User: The target is a nucleotidyltransferase domain-containing protein from Candidatus Accumulibacter.

Target sequence: MFGHEQSRWDELLQVLRDTFQTNKDIHAAWYYGSVARGEDEPHSDLDIAVIAPDGRVDETVESVRQALREVEDRLYLSCSVVGLSPSDVARLSGGDDWWQNMARDAKILKGVGPEPYAAKLIRQSTKT

Starting nanobody sequence: EVQLVESGGGLVQAGGSLRLSCVASGIIDDDNLMAWYRQPPGNERDWVATIIDDDLFYADSVKGRFTVSRDNAKNTLYLQMNSLEPEDTATYYCWDFDNDIWGQGTLVTVSS

The two are predicted to dock like this:
């Protein structure tokens, strides 16, 4: 498991960080799950969450998937991309089991982590 | 247009302590999400700590050793680093999430 597979994950993660930095619609992005925990198996997907503005989630996810095709093919790896809006984050962070598990494992690809991001959104909503 | 300037880096022996400062040229308040990142030599920038109001968040690798704090009267963010290890060697950056502004960084070298 260690060695060549970890090296391929590291290269994929670097391509993702670089790709996400240039996409203005991506507010934050995280990877989570078995790869983030160091528990990946040979055919594990890299689980990715991408935060985009309300109304632009689907377009942003499609753009991300298109940008990833070359590196996935080259490295023989695959990504599972979930898109969320700030509204989704505010709703899910209020007790959703998937959110809690994701946030516990998450590593940052862009922006801040899921817990600080959710805290920022909640503070903004309570100030209006 | 906020500008951020880090200071306090230097050479320290393992087990030692340093306090980093990040001075903002504009007003920052409790609602600003501020963070510390670090970039080890030849590696990527890694998250270290985040503060928003009284909420503090730390990477697992620094929990119990590092403390982030803020002095709003001085527009200054601090990172207190205790029990330093060689693996903490990096350029440390202050980041303002709300304005997407980074400081220039301050180098911390921890010798074994």
């Amino acid at each position: 498991m260690f060695g060549h597979e970890q090296s391929r994950w590291d290269e994929l993660l670097q391509v993702l960080r670089d790709t996400f930095q240039t996409n203005k619609d991506i507010h934050a992005a995280w990877y989570y799950g078995s790869v983030a925990r160091g528990e990946d198996e040979p055919h594990s997907d890299l689980d990715i969450a991408v935060i985009a503005p309300d109304g632009r989630v689907d377009e942003t996810v499609e753009s991300v998937r298109q940008a990833l095709r070359e590196v996935e093919d080259r490295l023989y790896l695959s990504c599972s991309v979930v898109g969320l809006s700030p509204s989704d984050v505010a709703r899910l962070s209020g007790g959703d089991d998937w959110w809690q598990n994701m946030a516990r494992d998450a590593k940052i690809l862009k922006g801040v982590g899921p817990e600080p991001y959710a805290a920022k959104l909640i503070r903004q909503s309570t100030k209006t | 247009e906020v500008q951020l300037v880090e200071s306090g880096g230097g050479l320290v022996q393992a087990g030692g302590s340093l306090r980093l400062s990040c001075v903002a040229s504009g007003i920052i308040d409790d609602d600003n999400l501020m963070a510390w990142y670090r970039q080890p030599p030849g590696n990527e920038r890694d998250w270290v700590a985040t503060i928003i109001d009284d909420d503090l968040f730390y990477a697992d690798s620094v929990k119990g050793r590092f403390t982030v704090s803020r002095d709003n009267a001085k527009n200054t963010l601090y990172l207190q680093m205790n029990s330093l290890e060689p693996e903490d060697t990096a350029t440390y950056y202050c980041w303002d999430f709300d304005n997407d502004i980074w400081g220039q960084g301050t180098l911390v070298t921890v010798s074994s």

Reply: All structures and outcomes discussed here are computed predictions, not experimental measurements.

User: What does the edit D98K do to the nanobody?

Reply: It is predicted to diminish binding sharply. In CDR3, D98 forms a salt bridge with the target's K120, whereas the mutant cannot be placed reliably on the target. Lysine probably turns that attraction into repulsion.

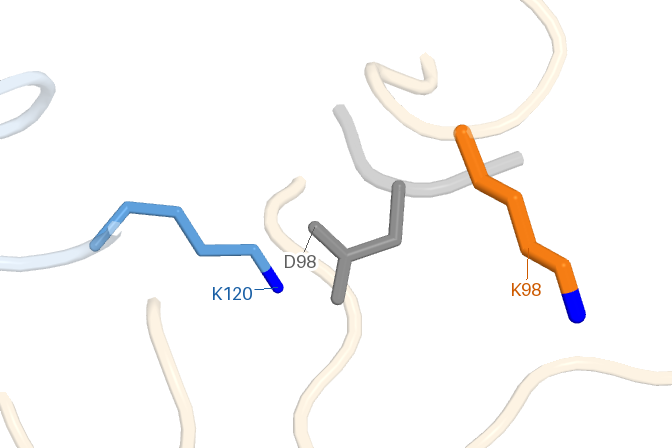
D98K near target K120, with the old side chain in gray, the new one in orange and the target in blue. Each close-up shows one of several predicted models, with close polar atoms joined by dashes; the text follows the consensus of the predictions, so the two can differ.

User: What about L33F with D53G?

Reply: This pair is predicted to diminish binding. L33, in CDR1, rests against target V112, P116 and K120, while D53, in CDR2, makes a salt bridge with target R123. The mutant's position is uncertain, and either added bulk or lost charge could be responsible.

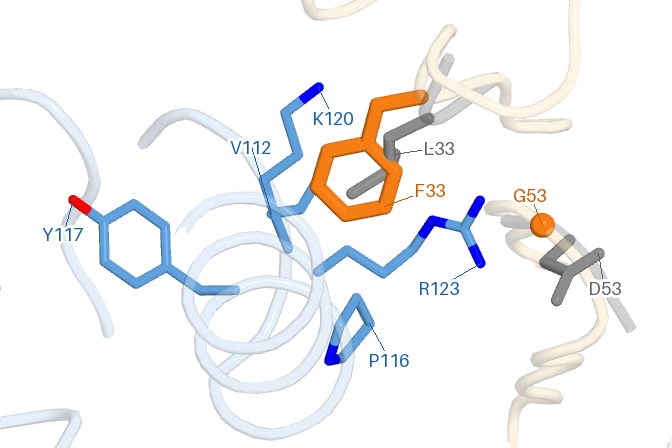
L33F and D53G with target V112, P116, Y117, K120 and R123.

User: How does F57R fare?

Reply: The prediction is diminished binding. F57, in CDR2, lies against target E115 and P116, and no dependable arrangement emerges with arginine. A positive charge near E115 apparently cannot replace the aromatic ring.

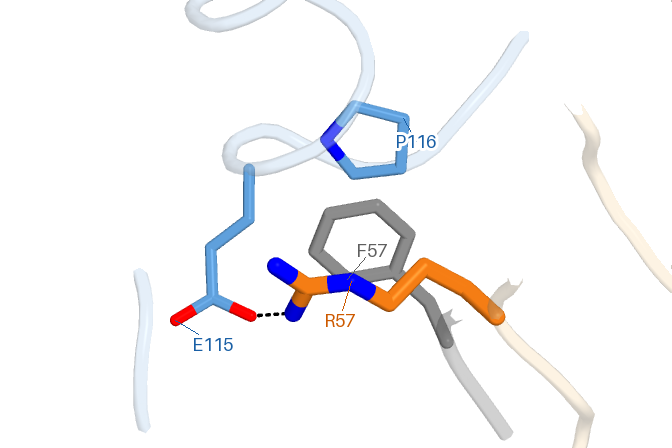
F57R beside target E115 and P116.

User: Suppose T50F and I52L go in together.

Reply: They are predicted to boost binding, and this mutant becomes the parent sequence for further edits. Both sit in CDR2. Where T50 touches only the target's P116, F50 also reaches I108 and V112. L52 keeps isoleucine's contacts with target K120 and R123 and adds A119. Fuller coverage of nonpolar surface plausibly helps, though neither edit can be credited alone.

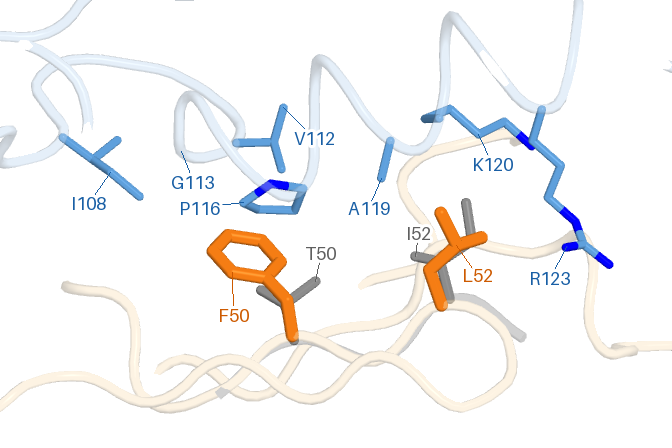
T50F and I52L with target I108, V112, P116, A119, K120 and R123.

User: What happens with L33V?

Reply: Valine is predicted to diminish binding. It still touches the target's K120 but loses leucine's contacts with V112 and P116, which suggests it is too short to reach that hydrophobic patch.

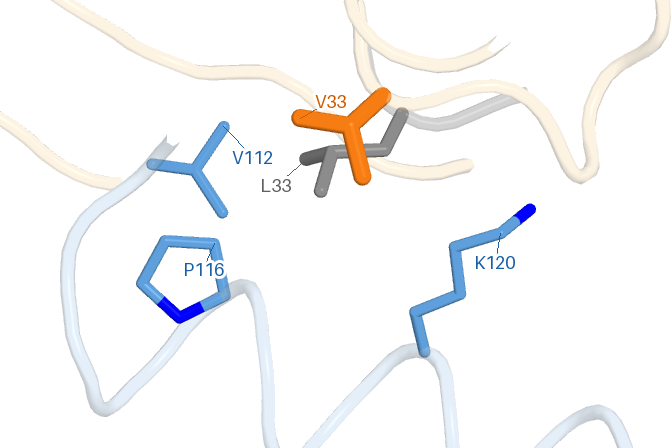
L33V near target V112, P116 and K120.

User: And F57I?

Reply: Predicted binding is greatly diminished. The ring that meets target E115 and P116 is gone, and the mutant has no well-defined placement. Isoleucine is also hydrophobic, so the flat shape of phenylalanine seems to matter.

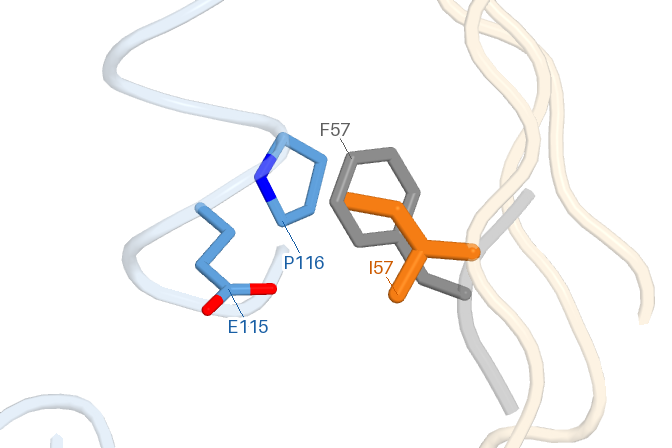
F57I alongside target E115 and P116.

User: What comes of combining D30E and L52A?

Reply: The combination is predicted to diminish binding. In CDR1, D30 only grazes target R123, and E30 makes no lasting contact. A52 gives up leucine's packing against target A119, K120 and R123, showing a backbone hydrogen bond to R123 instead. That arginine loses its salt bridges to binder D31 and D53 and gains one to D55, while binder D98 now packs against target K120. Losing leucine's bulk is a likely cost, but the edits are not tested separately.

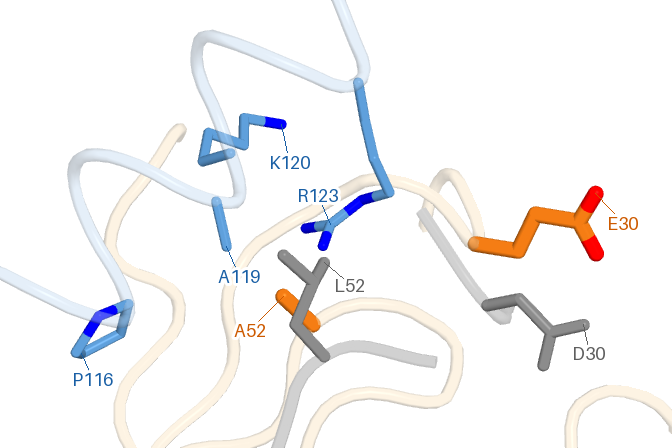
D30E and L52A with target P116, A119, K120 and R123.

User: What does F57W do?

Reply: It is predicted to boost binding, and joins the parent sequence. Tryptophan preserves the contacts with target E115 and P116 and extends to A119. Together with the arginine and isoleucine results, this suggests that a broad aromatic face suits this stretch of target helix.

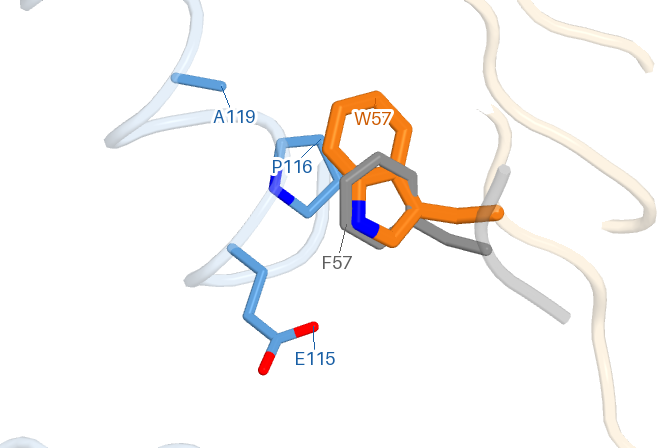
F57W beside target E115, P116 and A119.

User: How about D53Y?

Reply: Predicted binding is essentially unchanged, so the parent sequence keeps D53. Tyrosine still leans on target R123, without the salt bridge. Binder D55 picks up a bridge to that arginine, while binder D31 trades its own for one to target K120. Neighboring acidic residues may be compensating.

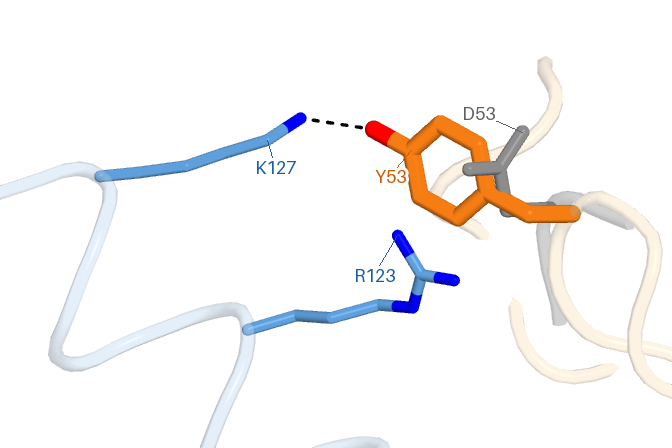
D53Y near target R123 and K127.

User: What is the effect of W95Y?

Reply: This edit is predicted to boost binding substantially, and is carried forward. In CDR3, W95 contacts target G111 and V112. Y95 touches only G111, and binder F97 now reaches that glycine too. A smaller ring may let CDR3 settle better against the target loop, although the contacts do not explain so large a gain.

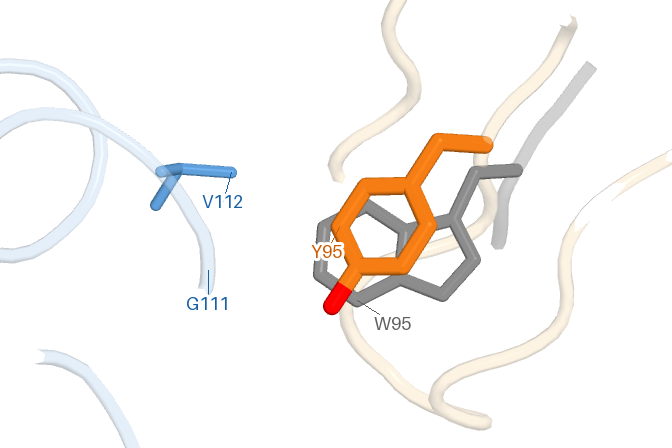
W95Y with target G111 and V112.

User: And Y95G at the same position?

Reply: Glycine is predicted to diminish binding severely. Tyrosine's contact with target G111 disappears, and nothing stable replaces it. Removing the side chain probably leaves a gap or loosens CDR3.

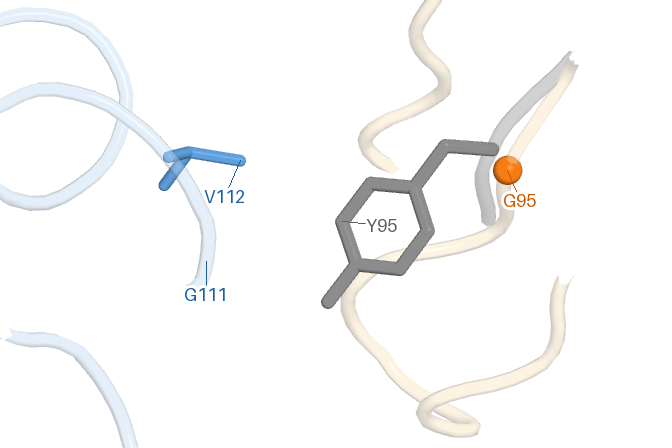
Y95G next to target G111 and V112.

User: What does L33F do by itself?

Reply: It is predicted to diminish binding greatly. Leucine fits against target V112, P116 and K120, but phenylalanine yields no trustworthy model of the complex. The rigid ring may be too bulky for this space.

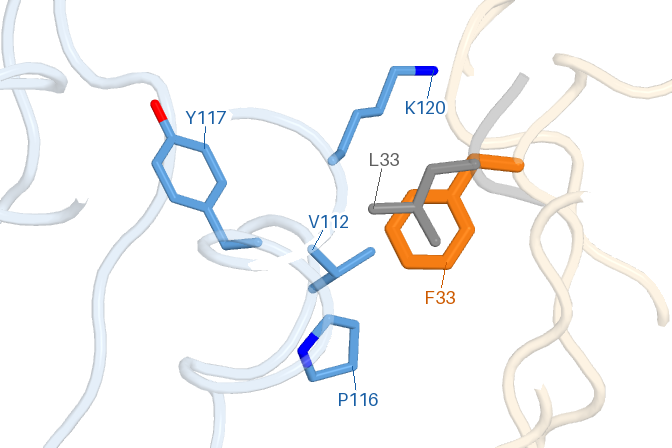
L33F with target V112, P116, Y117 and K120.

User: What if L33M is paired with F50T?

Reply: Diminished binding is predicted. M33 retains leucine's contacts with target V112, P116 and K120, whereas T50 keeps target P116 but loses I108 and V112. Binder framework residue E44 also gains a contact with target Q14. The pattern points toward the missing ring at position 50, though methionine may contribute.

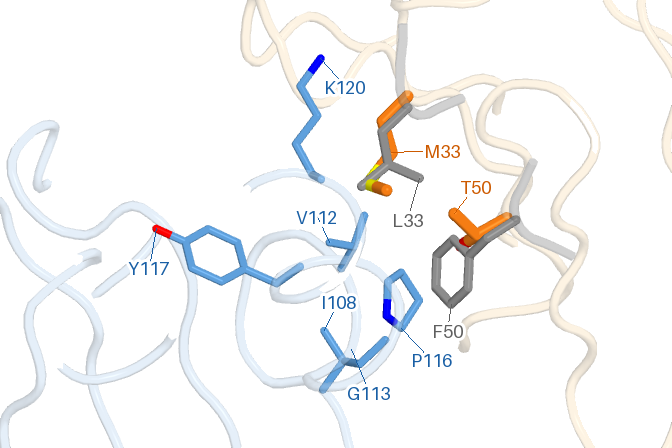
L33M and F50T among target I108, V112, P116, Y117 and K120.

User: How does D98W turn out?

Reply: It is predicted to diminish binding. Tryptophan spreads across target H27, Y117, K120, L121 and Q124 but gives up the salt bridge to K120. Binder F97 gains target H27, while binder Y95 loses target G111. The wider contact apparently does not repay these losses, and, as with D98K, the negative charge looks valuable.

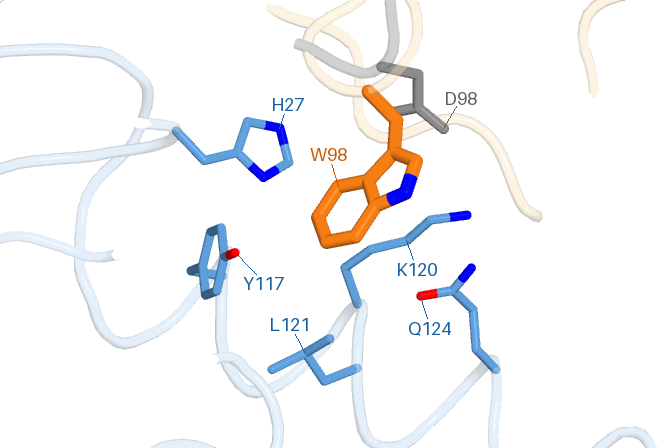
D98W with target H27, Y117, K120, L121 and Q124.

User: What about F50K?

Reply: Lysine here is predicted to diminish binding steeply. F50 covers target I108, V112 and P116, while the mutant's placement is unresolved. Burying a charge against those nonpolar side chains would probably be costly.

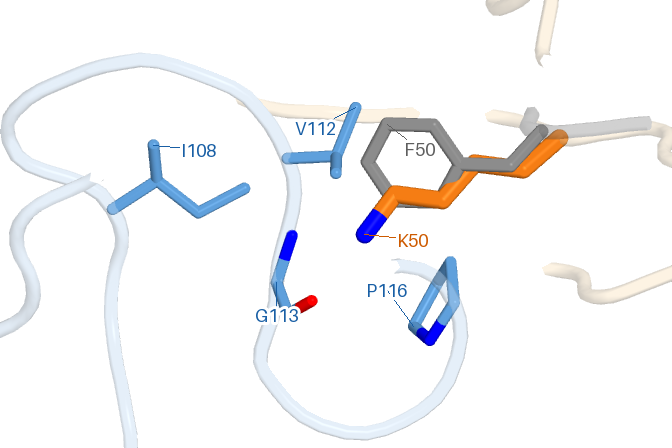
F50K near target I108, V112, G113 and P116.

User: What happens with L33S?

Reply: Predicted binding diminishes drastically. Leucine's packing against target V112, P116 and K120 gives way to a complex too uncertain to interpret. Serine is likely too small and polar for this site.

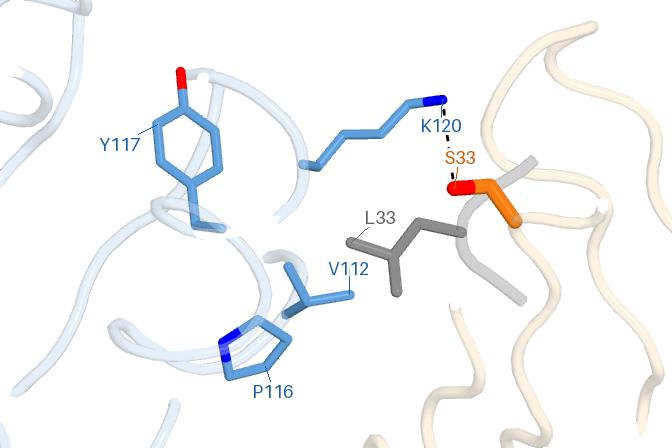
L33S beside target V112, P116, Y117 and K120.

User: Which design is best overall?

Reply: The parent sequence carrying T50F, I52L, F57W and W95Y comes out on top. Together, these edits are predicted to boost binding greatly over the starting nanobody, and the interface is modelled with confidence.

Final sequence: EVQLVESGGGLVQAGGSLRLSCVASGIIDDDNLMAWYRQPPGNERDWVAFILDDDLWYADSVKGRFTVSRDNAKNTLYLQMNSLEPEDTATYYCYDFDNDIWGQGTLVTVSS

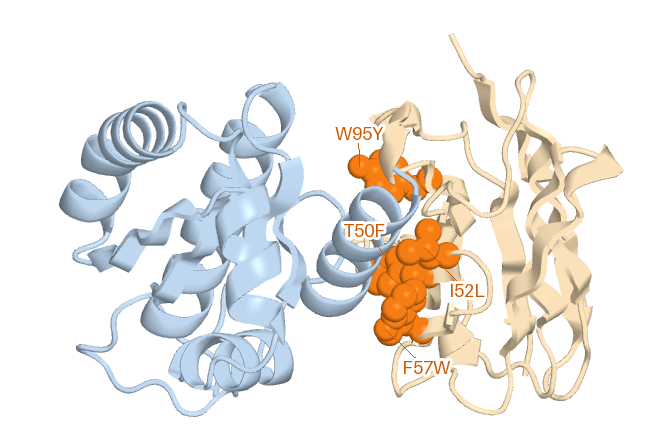
The whole final complex, with the target in pale blue, the binder in pale orange and the side chains changed by T50F, I52L, F57W and W95Y as orange spheres.

User: What does this target want from a binder?

Reply: The predictions favor well-fitted hydrophobic coverage of the target's I108, V112, P116 and A119. On the binder, that means leucine at 33, a broad aromatic such as tryptophan at 57, and phenylalanine at 50 together with leucine at 52. Against target G111, tyrosine is preferred at binder position 95. Binder Y37 hydrogen-bonds to that glycine's backbone, and binder W47 and F97 add packing nearby, though these positions are untested.

Around this core, the predictions favor acidic side chains facing the target's K120, R123 and K127. Binder D98 has the clearest support, D31 forms salt bridges but is never varied, and D53 can give way to tyrosine.

The binder changes to avoid are shrinking position 33 or making it aromatic, putting lysine at 50, removing the ring at 57 or 95, and trading the negative charge at 98 for a positive one or for bulk.